Designing a minibinder for a Ner winged helix-turn-helix domain

The surface covered by the binder is a patch of short helices and loops on the Ner winged helix-turn-helix DNA-binding domain, together with an arginine-rich stretch near the end of its chain. The binder is a helical miniprotein of 78 residues. All structures and binding effects described here come from computer models, and none is an experimental measurement.

Target sequence: MDRANCPGWTVTEIKAALESEGWSCRQLSFSRGYASNAVQTALHRPYPLVEKIIAEVIGVSAFEIWPERYGKDGKPNRKAGRRSNKRSV

Starting binder: SRRLLRELRRLLRIRRRVIDEGADPDVFYDAMGRFVDNNEDSDDPDVAEVMRAYMDFIKTDDWDLEYRRIRRTYRRVA

A model of the two together, with the target as the first chain:
């Protein structure tokens, strides 16, 4: 089994799981002190602190939900403070 | 509107911090989230365009397109 191709959860599955626990994306975001769309943003982009919140509520690991966002060691593979040479001029 | 111009200017500055200065992308996600919360009741089409630009951006991760859409809206409002 190629670990790079292990499936994670779809956005629809994650939302359904949150709803079954009694949370909308907006309500959960507010309950943890984030802007109302923070959970929604995490569904589409790497957002490790919010991913952890979602995983805790659903009751599975963040790696199971988003295997592509975590390295082989199970840690987030997103780099904090990402730098870019987009303004090379 | 003057308030919208200030908010768009703030978004553009925060984006530059992420892209040019290596700030955490989460700073921009938070700034956009606050923009959405602050303008939730607005029926201004320029606000709607910025919200659409953000939703497209989170799906595509296209930082350049996001910048161009916010900047175009800023020029239109100014």
């Amino acid at each position: 089994m190629d670990r790079a191709n292990c499936p994670g959860w779809t956005v629809t599955e994650i939302k359904a799981a949150l709803e079954s626990e009694g949370w909308s994306c907006r309500q959960l975001s507010f309950s943890r002190g984030y802007a109302s769309n923070a959970v929604q943003t995490a569904l589409h982009r790497p957002y490790p602190l919010v991913e952890k919140i979602i995983a805790e509520v659903i009751g599975v690991s963040a790696f199971e939900i988003w295997p592509e966002r975590y390295g082989k060691d199970g840690k987030p593979n997103r780099k904090a403070g990402r730098r870019s040479n987009k303004r090379s001029v | 509107s003057r308030r919208l111009l200030r908010e768009l200017r703030r978004l553009l500055r925060i984006r530059r911090r992420v892209i040019d200065e290596g700030a955490d992308p989460d700073v921009f996600y938070d700034a956009m989230g606050r923009f959405v919360d602050n303008n939730e009741d607005s029926d201004d089409p320029d606000v709607a365009e910025v919200m659409r630009a953000y939703m497209d951006f989170i799906k595509t991760d296209d930082w350049d397109l996001e910048y161009r859409r916010i900047r175009r809206t800023y020029r239109r409002v100014a």

Each candidate is built from the parent, meaning the best design so far, and compared with it. Replacements are always in the binder.

The predicted binding call for D24->V + D26->P + R34->K is a loss. In the parent, both aspartates form salt bridges with target R78, and D26 also rests against target Y47, while binder R34 only grazes target A35. The candidate cannot be placed on the target with confidence. Losing both acids is a plausible cause, and proline may also disturb helix 2.

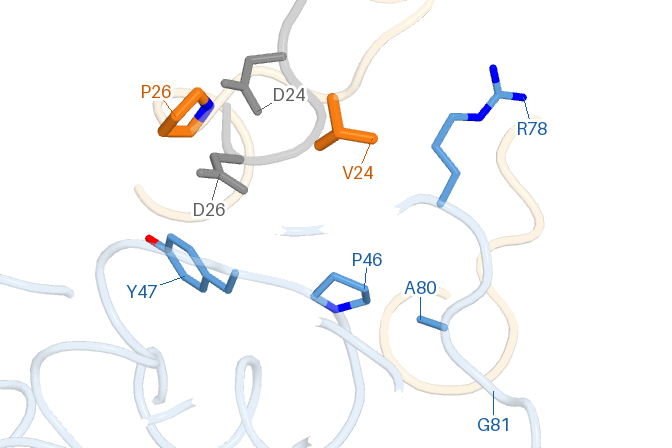
D26->P and D24->V near target Y47 and R78, with old side chains gray, new ones orange and target residues blue. Throughout, dashed lines are the polar contacts of just the one model drawn; a bond that most other predictions lack is treated as absent in the text.

With V18->I + A23->G + I58->L, the modelled hold on the target tightens. Positions 18 and 23 make no lasting contact before or after. In helix 3, L58 keeps the isoleucine's packing against target T41, H44 and R45 and adds a backbone hydrogen bond to R45. Leucine may fit better, though credit cannot be divided among the three. This candidate becomes the parent.

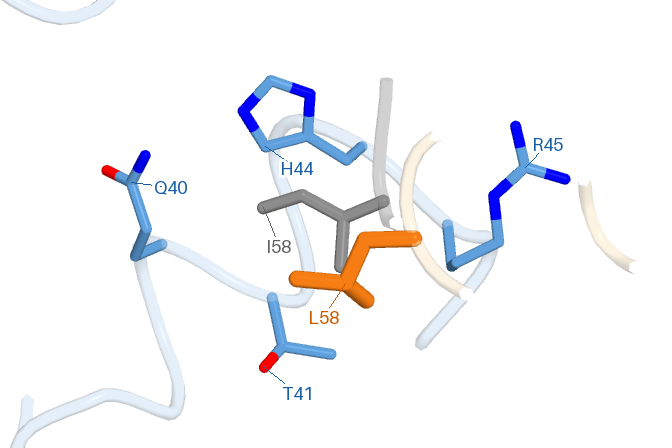
I58->L with target T41, H44 and R45.

Here is the prediction for R15->L + Y54->H: binding is up. Position 15, in helix 1, stays away from the target. H54 gives up the tyrosine's hydrogen bond to target T41, and binder P25 stops packing against target A80. These contacts do not explain the gain, although shedding an arginine might help against a positively charged target. Both replacements are carried forward.

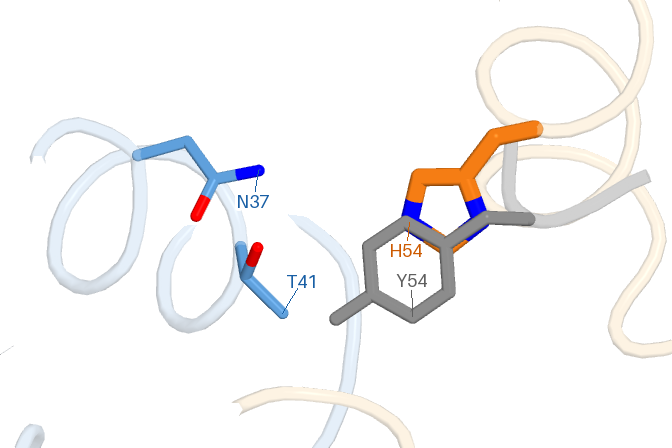
Y54->H with target N37 and T41.

For the variant D24->E + E40->I + D61->E, predicted affinity falls far below the parent's. These three loop acids pair with target R78, R26 and R45, respectively, and no reliable binding geometry remains. Isoleucine cannot form a salt bridge, while glutamate keeps the charge but may hold it too far out.

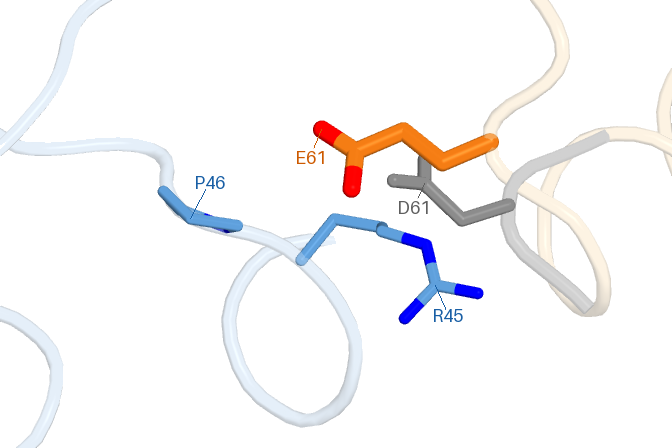
D61->E with target R45 and P46.

The candidate D20->T + D26->W + E40->Q is expected to bind much more weakly than the parent. W26 lies against target Y47 and P48 but forfeits the salt bridge to R78. Binder Q40 merely brushes target R26, and T20 loses a faint contact with target R82. The binder shifts, and L58 gains packing against target R45. The added packing apparently cannot repay two lost charge pairs.

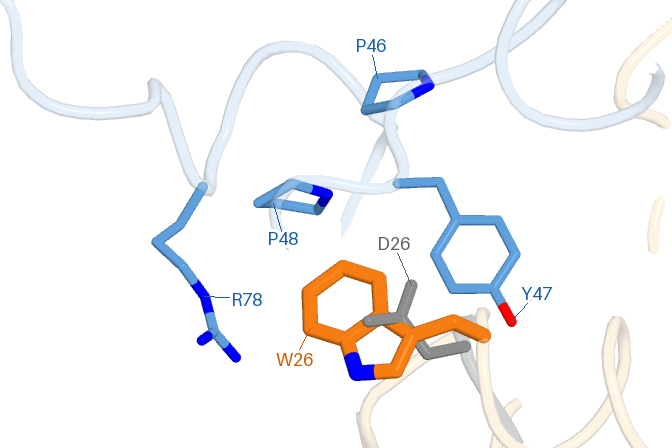
D26->W with target Y47, P48 and R78.

The computed call for G22->L + Y29->A is a large loss. Binder Y29 reaches from helix 2 to target T41, R45 and Y47, a span alanine cannot cover. G22 sits in a loop just touching target A80, G81 and R82, where leucine may be too bulky. Either change could explain why the model finds no convincing placement.

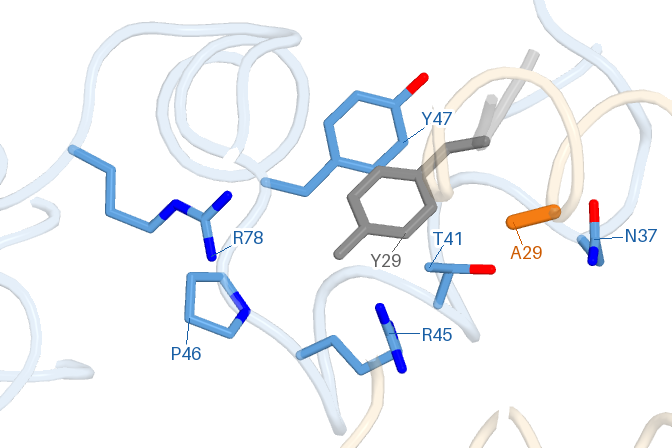
Y29->A with target T41, R45 and Y47.

With D26->N + R34->I + K59->R, the predicted hold loosens sharply. Binder R34 and K59 have only glancing contacts in the parent, with target A35 and R45, whereas D26 pairs with target R78. The candidate's position is uncertain. Asparagine has aspartate's shape without its charge, which hints that the charge matters.

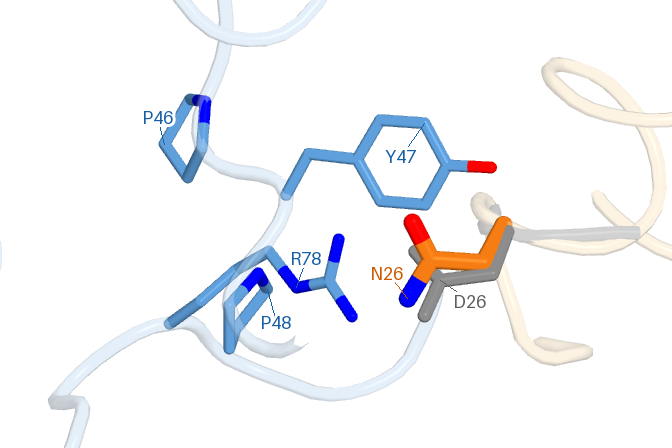
D26->N near target Y47 and R78, with the variant laid onto the earlier design's pose.

For D26->R + D30->Y + D37->T, modelled binding is far down. Binder D37, in helix 2, packs against target A35 and S36 and hydrogen-bonds to S36, including its backbone; D30 skims target A35 and Y47. No trustworthy complex emerges. Threonine may not reach S36, and arginine at binder position 26 would be expected to repel target R78.

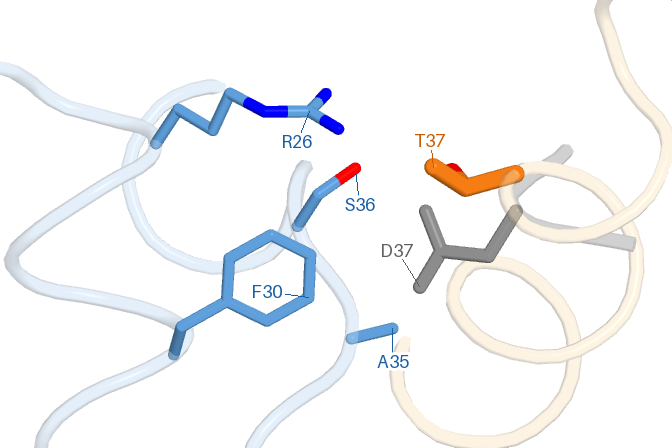
D37->T near target A35 and S36, with the variant laid onto the earlier design's pose.

The variant I19->W + E21->D + D37->L has much lower predicted affinity than the parent, and no dependable placement. In helix 1 of the parent, I19 hardly meets target R82 and E21 has no stable contact. The likeliest problem is leucine, whose side chain cannot accept hydrogen bonds from target S36.

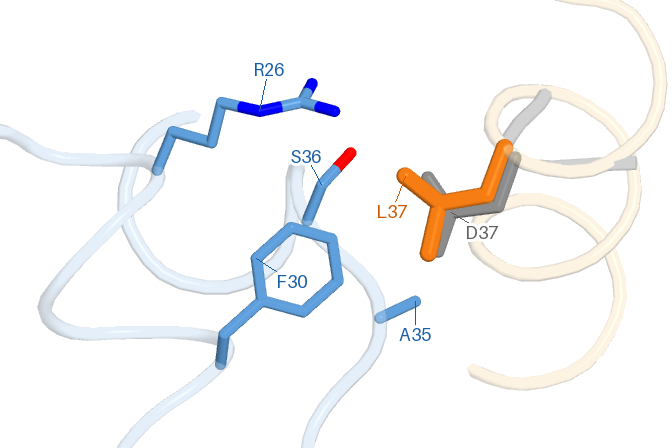
D37->L near target A35 and S36, with the variant laid onto the earlier design's pose.

The candidate D37->N + D61->E is modelled as binding far more weakly than the parent. Both replacements are chemically mild, yet the model cannot settle on a complex. Asparagine swaps an accepting oxygen for a donor group beside target S36, and glutamate lengthens the partner of target R45. At least one of these sites seems to need aspartate specifically.

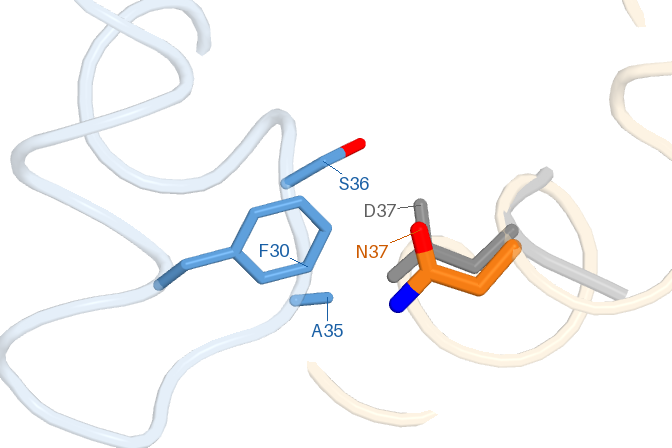
D37->N near target A35 and S36, with the variant laid onto the earlier design's pose.

The predicted call for L5->R + E7->R + H54->Y is essentially no change. Positions 5 and 7 remain clear of the target. Y54 restores the hydrogen bond to target T41, and binder P25 again packs against target A80. These contacts may be worth little, or the added positive charge may offset them. The parent keeps H54.

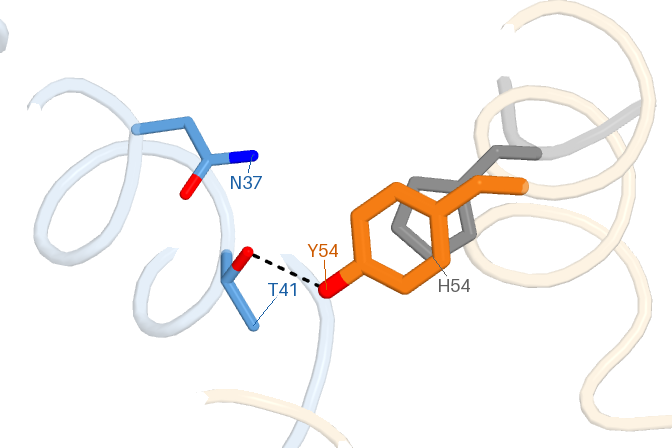
H54->Y with target N37 and T41.

With E21->A + D30->V + E40->Q, the computed hold becomes much looser, and the binding geometry is unresolved. Three acids disappear. E21 has no regular partner and D30 only skims target A35 and Y47, but E40 forms the salt bridge to target R26. That pairing, or the overall negative charge, may be what the binder misses.

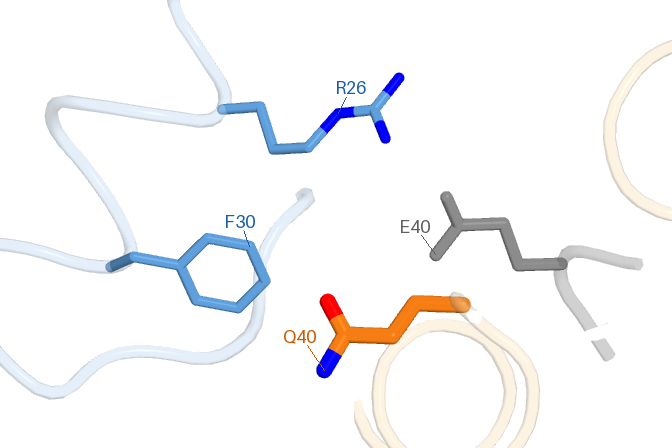
E40->Q with target R26 and F30.

The prediction for V36->A + K59->V is that binding drops steeply. Binder V36 lightly touches target N37, K59 lightly touches target R45, and neither new residue keeps its contact. Such small losses hardly explain the result; alanine might weaken the binder's own packing, and valine is a poor helix former.

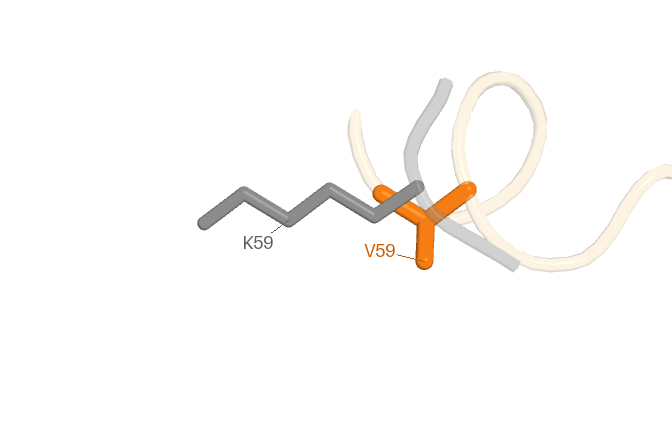
K59->V, with no target residue close enough to be drawn.

For the variant Y29->I + R34->W, expected affinity is greatly decreased relative to the parent. I29 still meets target R45 and Y47 but no longer reaches T41. Binder W34 packs against target Y34 and A35. Around target R45, binder L58 gains packing and D61 loses it. The tyrosine's reach may matter more than the tryptophan's new surface.

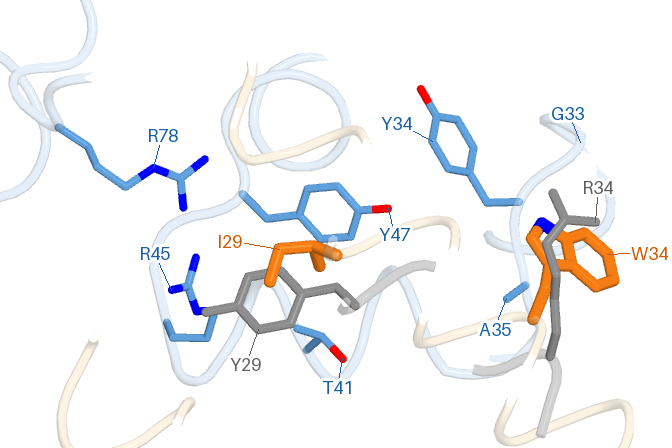
Y29->I and R34->W with target Y34, A35, T41, R45 and Y47.

The candidate V36->I + K59->D is predicted to bind more strongly than the parent. The contacts remain marginal, I36 with target N37 and D59 with target R45, so they offer no clear explanation. An acid may suit the nearby arginine better than lysine or valine does, and isoleucine may fill space that alanine leaves empty. This becomes the parent.

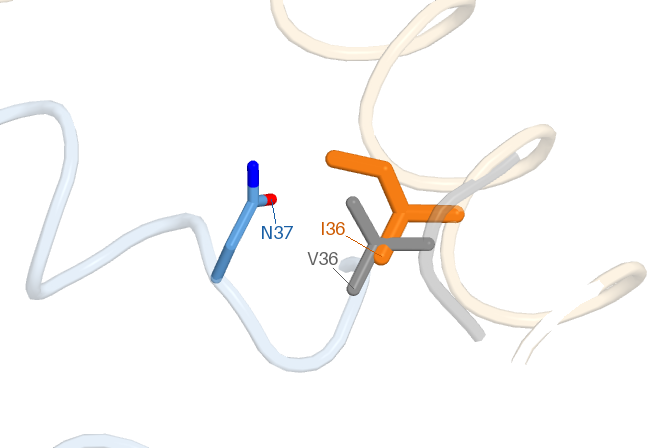
V36->I with target N37.

The modelled call for L5->A + D46->E is no appreciable change. Neither position, in helices 1 and 3, engages the target before or after, which probably explains the tolerance. Binder Y29 picks up packing against target R45 without evident benefit, and the parent stays.

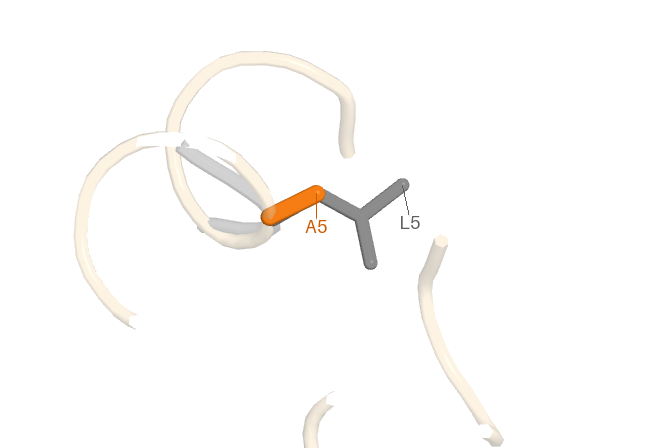
L5->A, with no target residue close enough to be drawn.

With D37->W + D62->W, the predicted hold slackens greatly, and no credible placement is found. Binder D62 is a loop residue with no persistent contact, while D37 supplies the hydrogen bonds to target S36. A large ring at position 37 probably both removes those bonds and crowds the site.

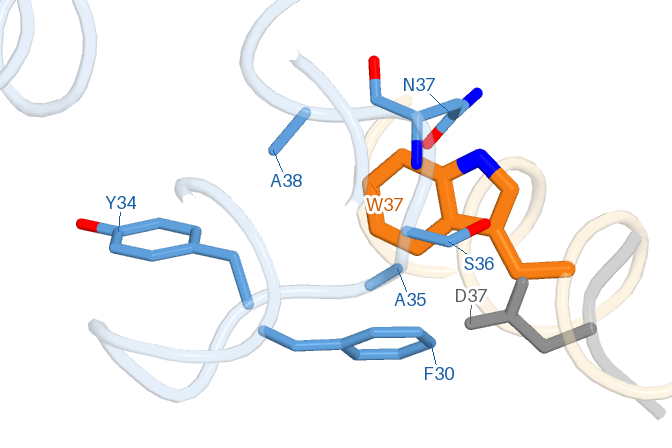
D37->W near target A35, S36 and N37, with the variant laid onto the earlier design's pose.

For G23->A + L58->I, computed binding is down by a wide margin. In this parent, the backbone of G23 hydrogen-bonds to that of target G81, and alanine loses the bond. I58 keeps the backbone hydrogen bond to target R45, so that bond does not require leucine, and it packs against H44. This points toward glycine, which can adopt loop angles that other residues resist, though position 58 may contribute.

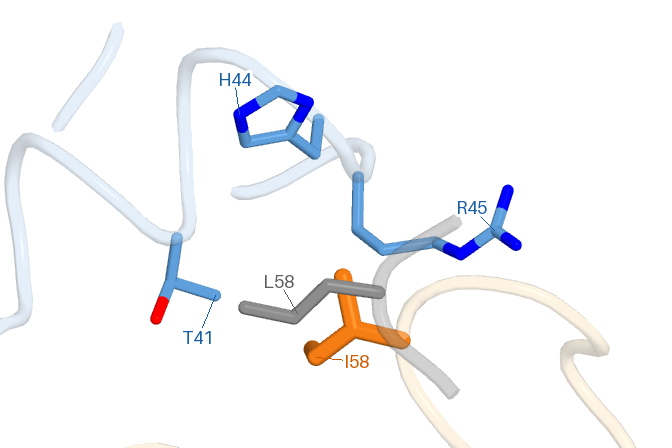
L58->I with target T41, H44 and R45.

The variant G23->E + D62->L has lower predicted affinity than the parent. E23 loses the backbone bond and only brushes target A80 and G81. L62 gains packing against target K86, as does binder Y29 against target R45, but these do not compensate. Again, a side chain at position 23 seems to hinder the loop's close approach.

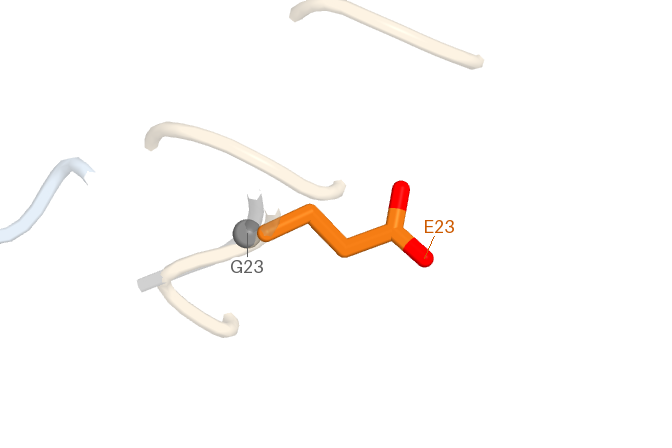
G23->E, with no target residue close enough to be drawn.

The best design overall carries R15->L + V18->I + A23->G + V36->I + Y54->H + I58->L + K59->D. It is predicted to bind far better than the starting binder, with a confidently modelled interface.

Final binder: SRRLLRELRRLLRILRRIIDEGGDPDVFYDAMGRFIDNNEDSDDPDVAEVMRAHMDFLDTDDWDLEYRRIRRTYRRVA

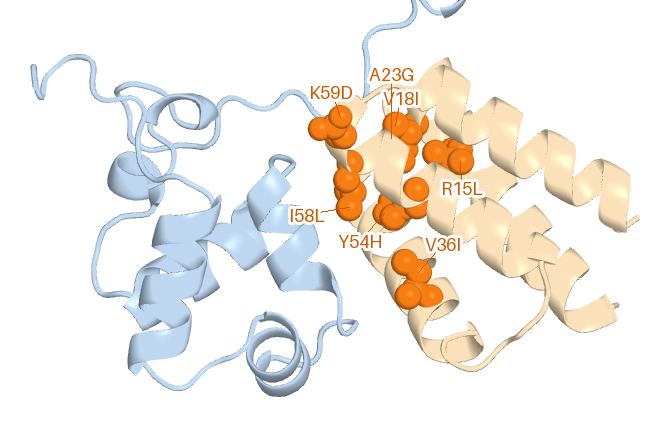
The whole final complex, with the target pale blue, the binder pale orange and side chains that differ from the start as orange spheres.

Against this target, the predictions favor acids positioned to meet its arginines: binder D24 and D26 for target R78, E40 for target R26, and D61 for target R45. Binder D64 also pairs with target R82 in the final model, with W63 packed alongside, though neither is tested. Position 37 appears to need aspartate for its hydrogen bonds to target S36.

Among uncharged residues, the models favor tyrosine at binder position 29, against target T41 and Y47, and leucine at 58, beside target R45. They favor glycine at 23, whose backbone meets target G81 while binder P25 packs against target R78 and G81. The hydrogen bond from position 54 looks dispensable, and positions 5, 7 and 46 seem tolerant.

The predictions argue against neutralizing the paired acids, lengthening D24 or D61, trading charge pairs for hydrophobic bulk, shrinking Y29 or adding a side chain at 23. Because every candidate combines replacements, these preferences are inferences from recurring patterns.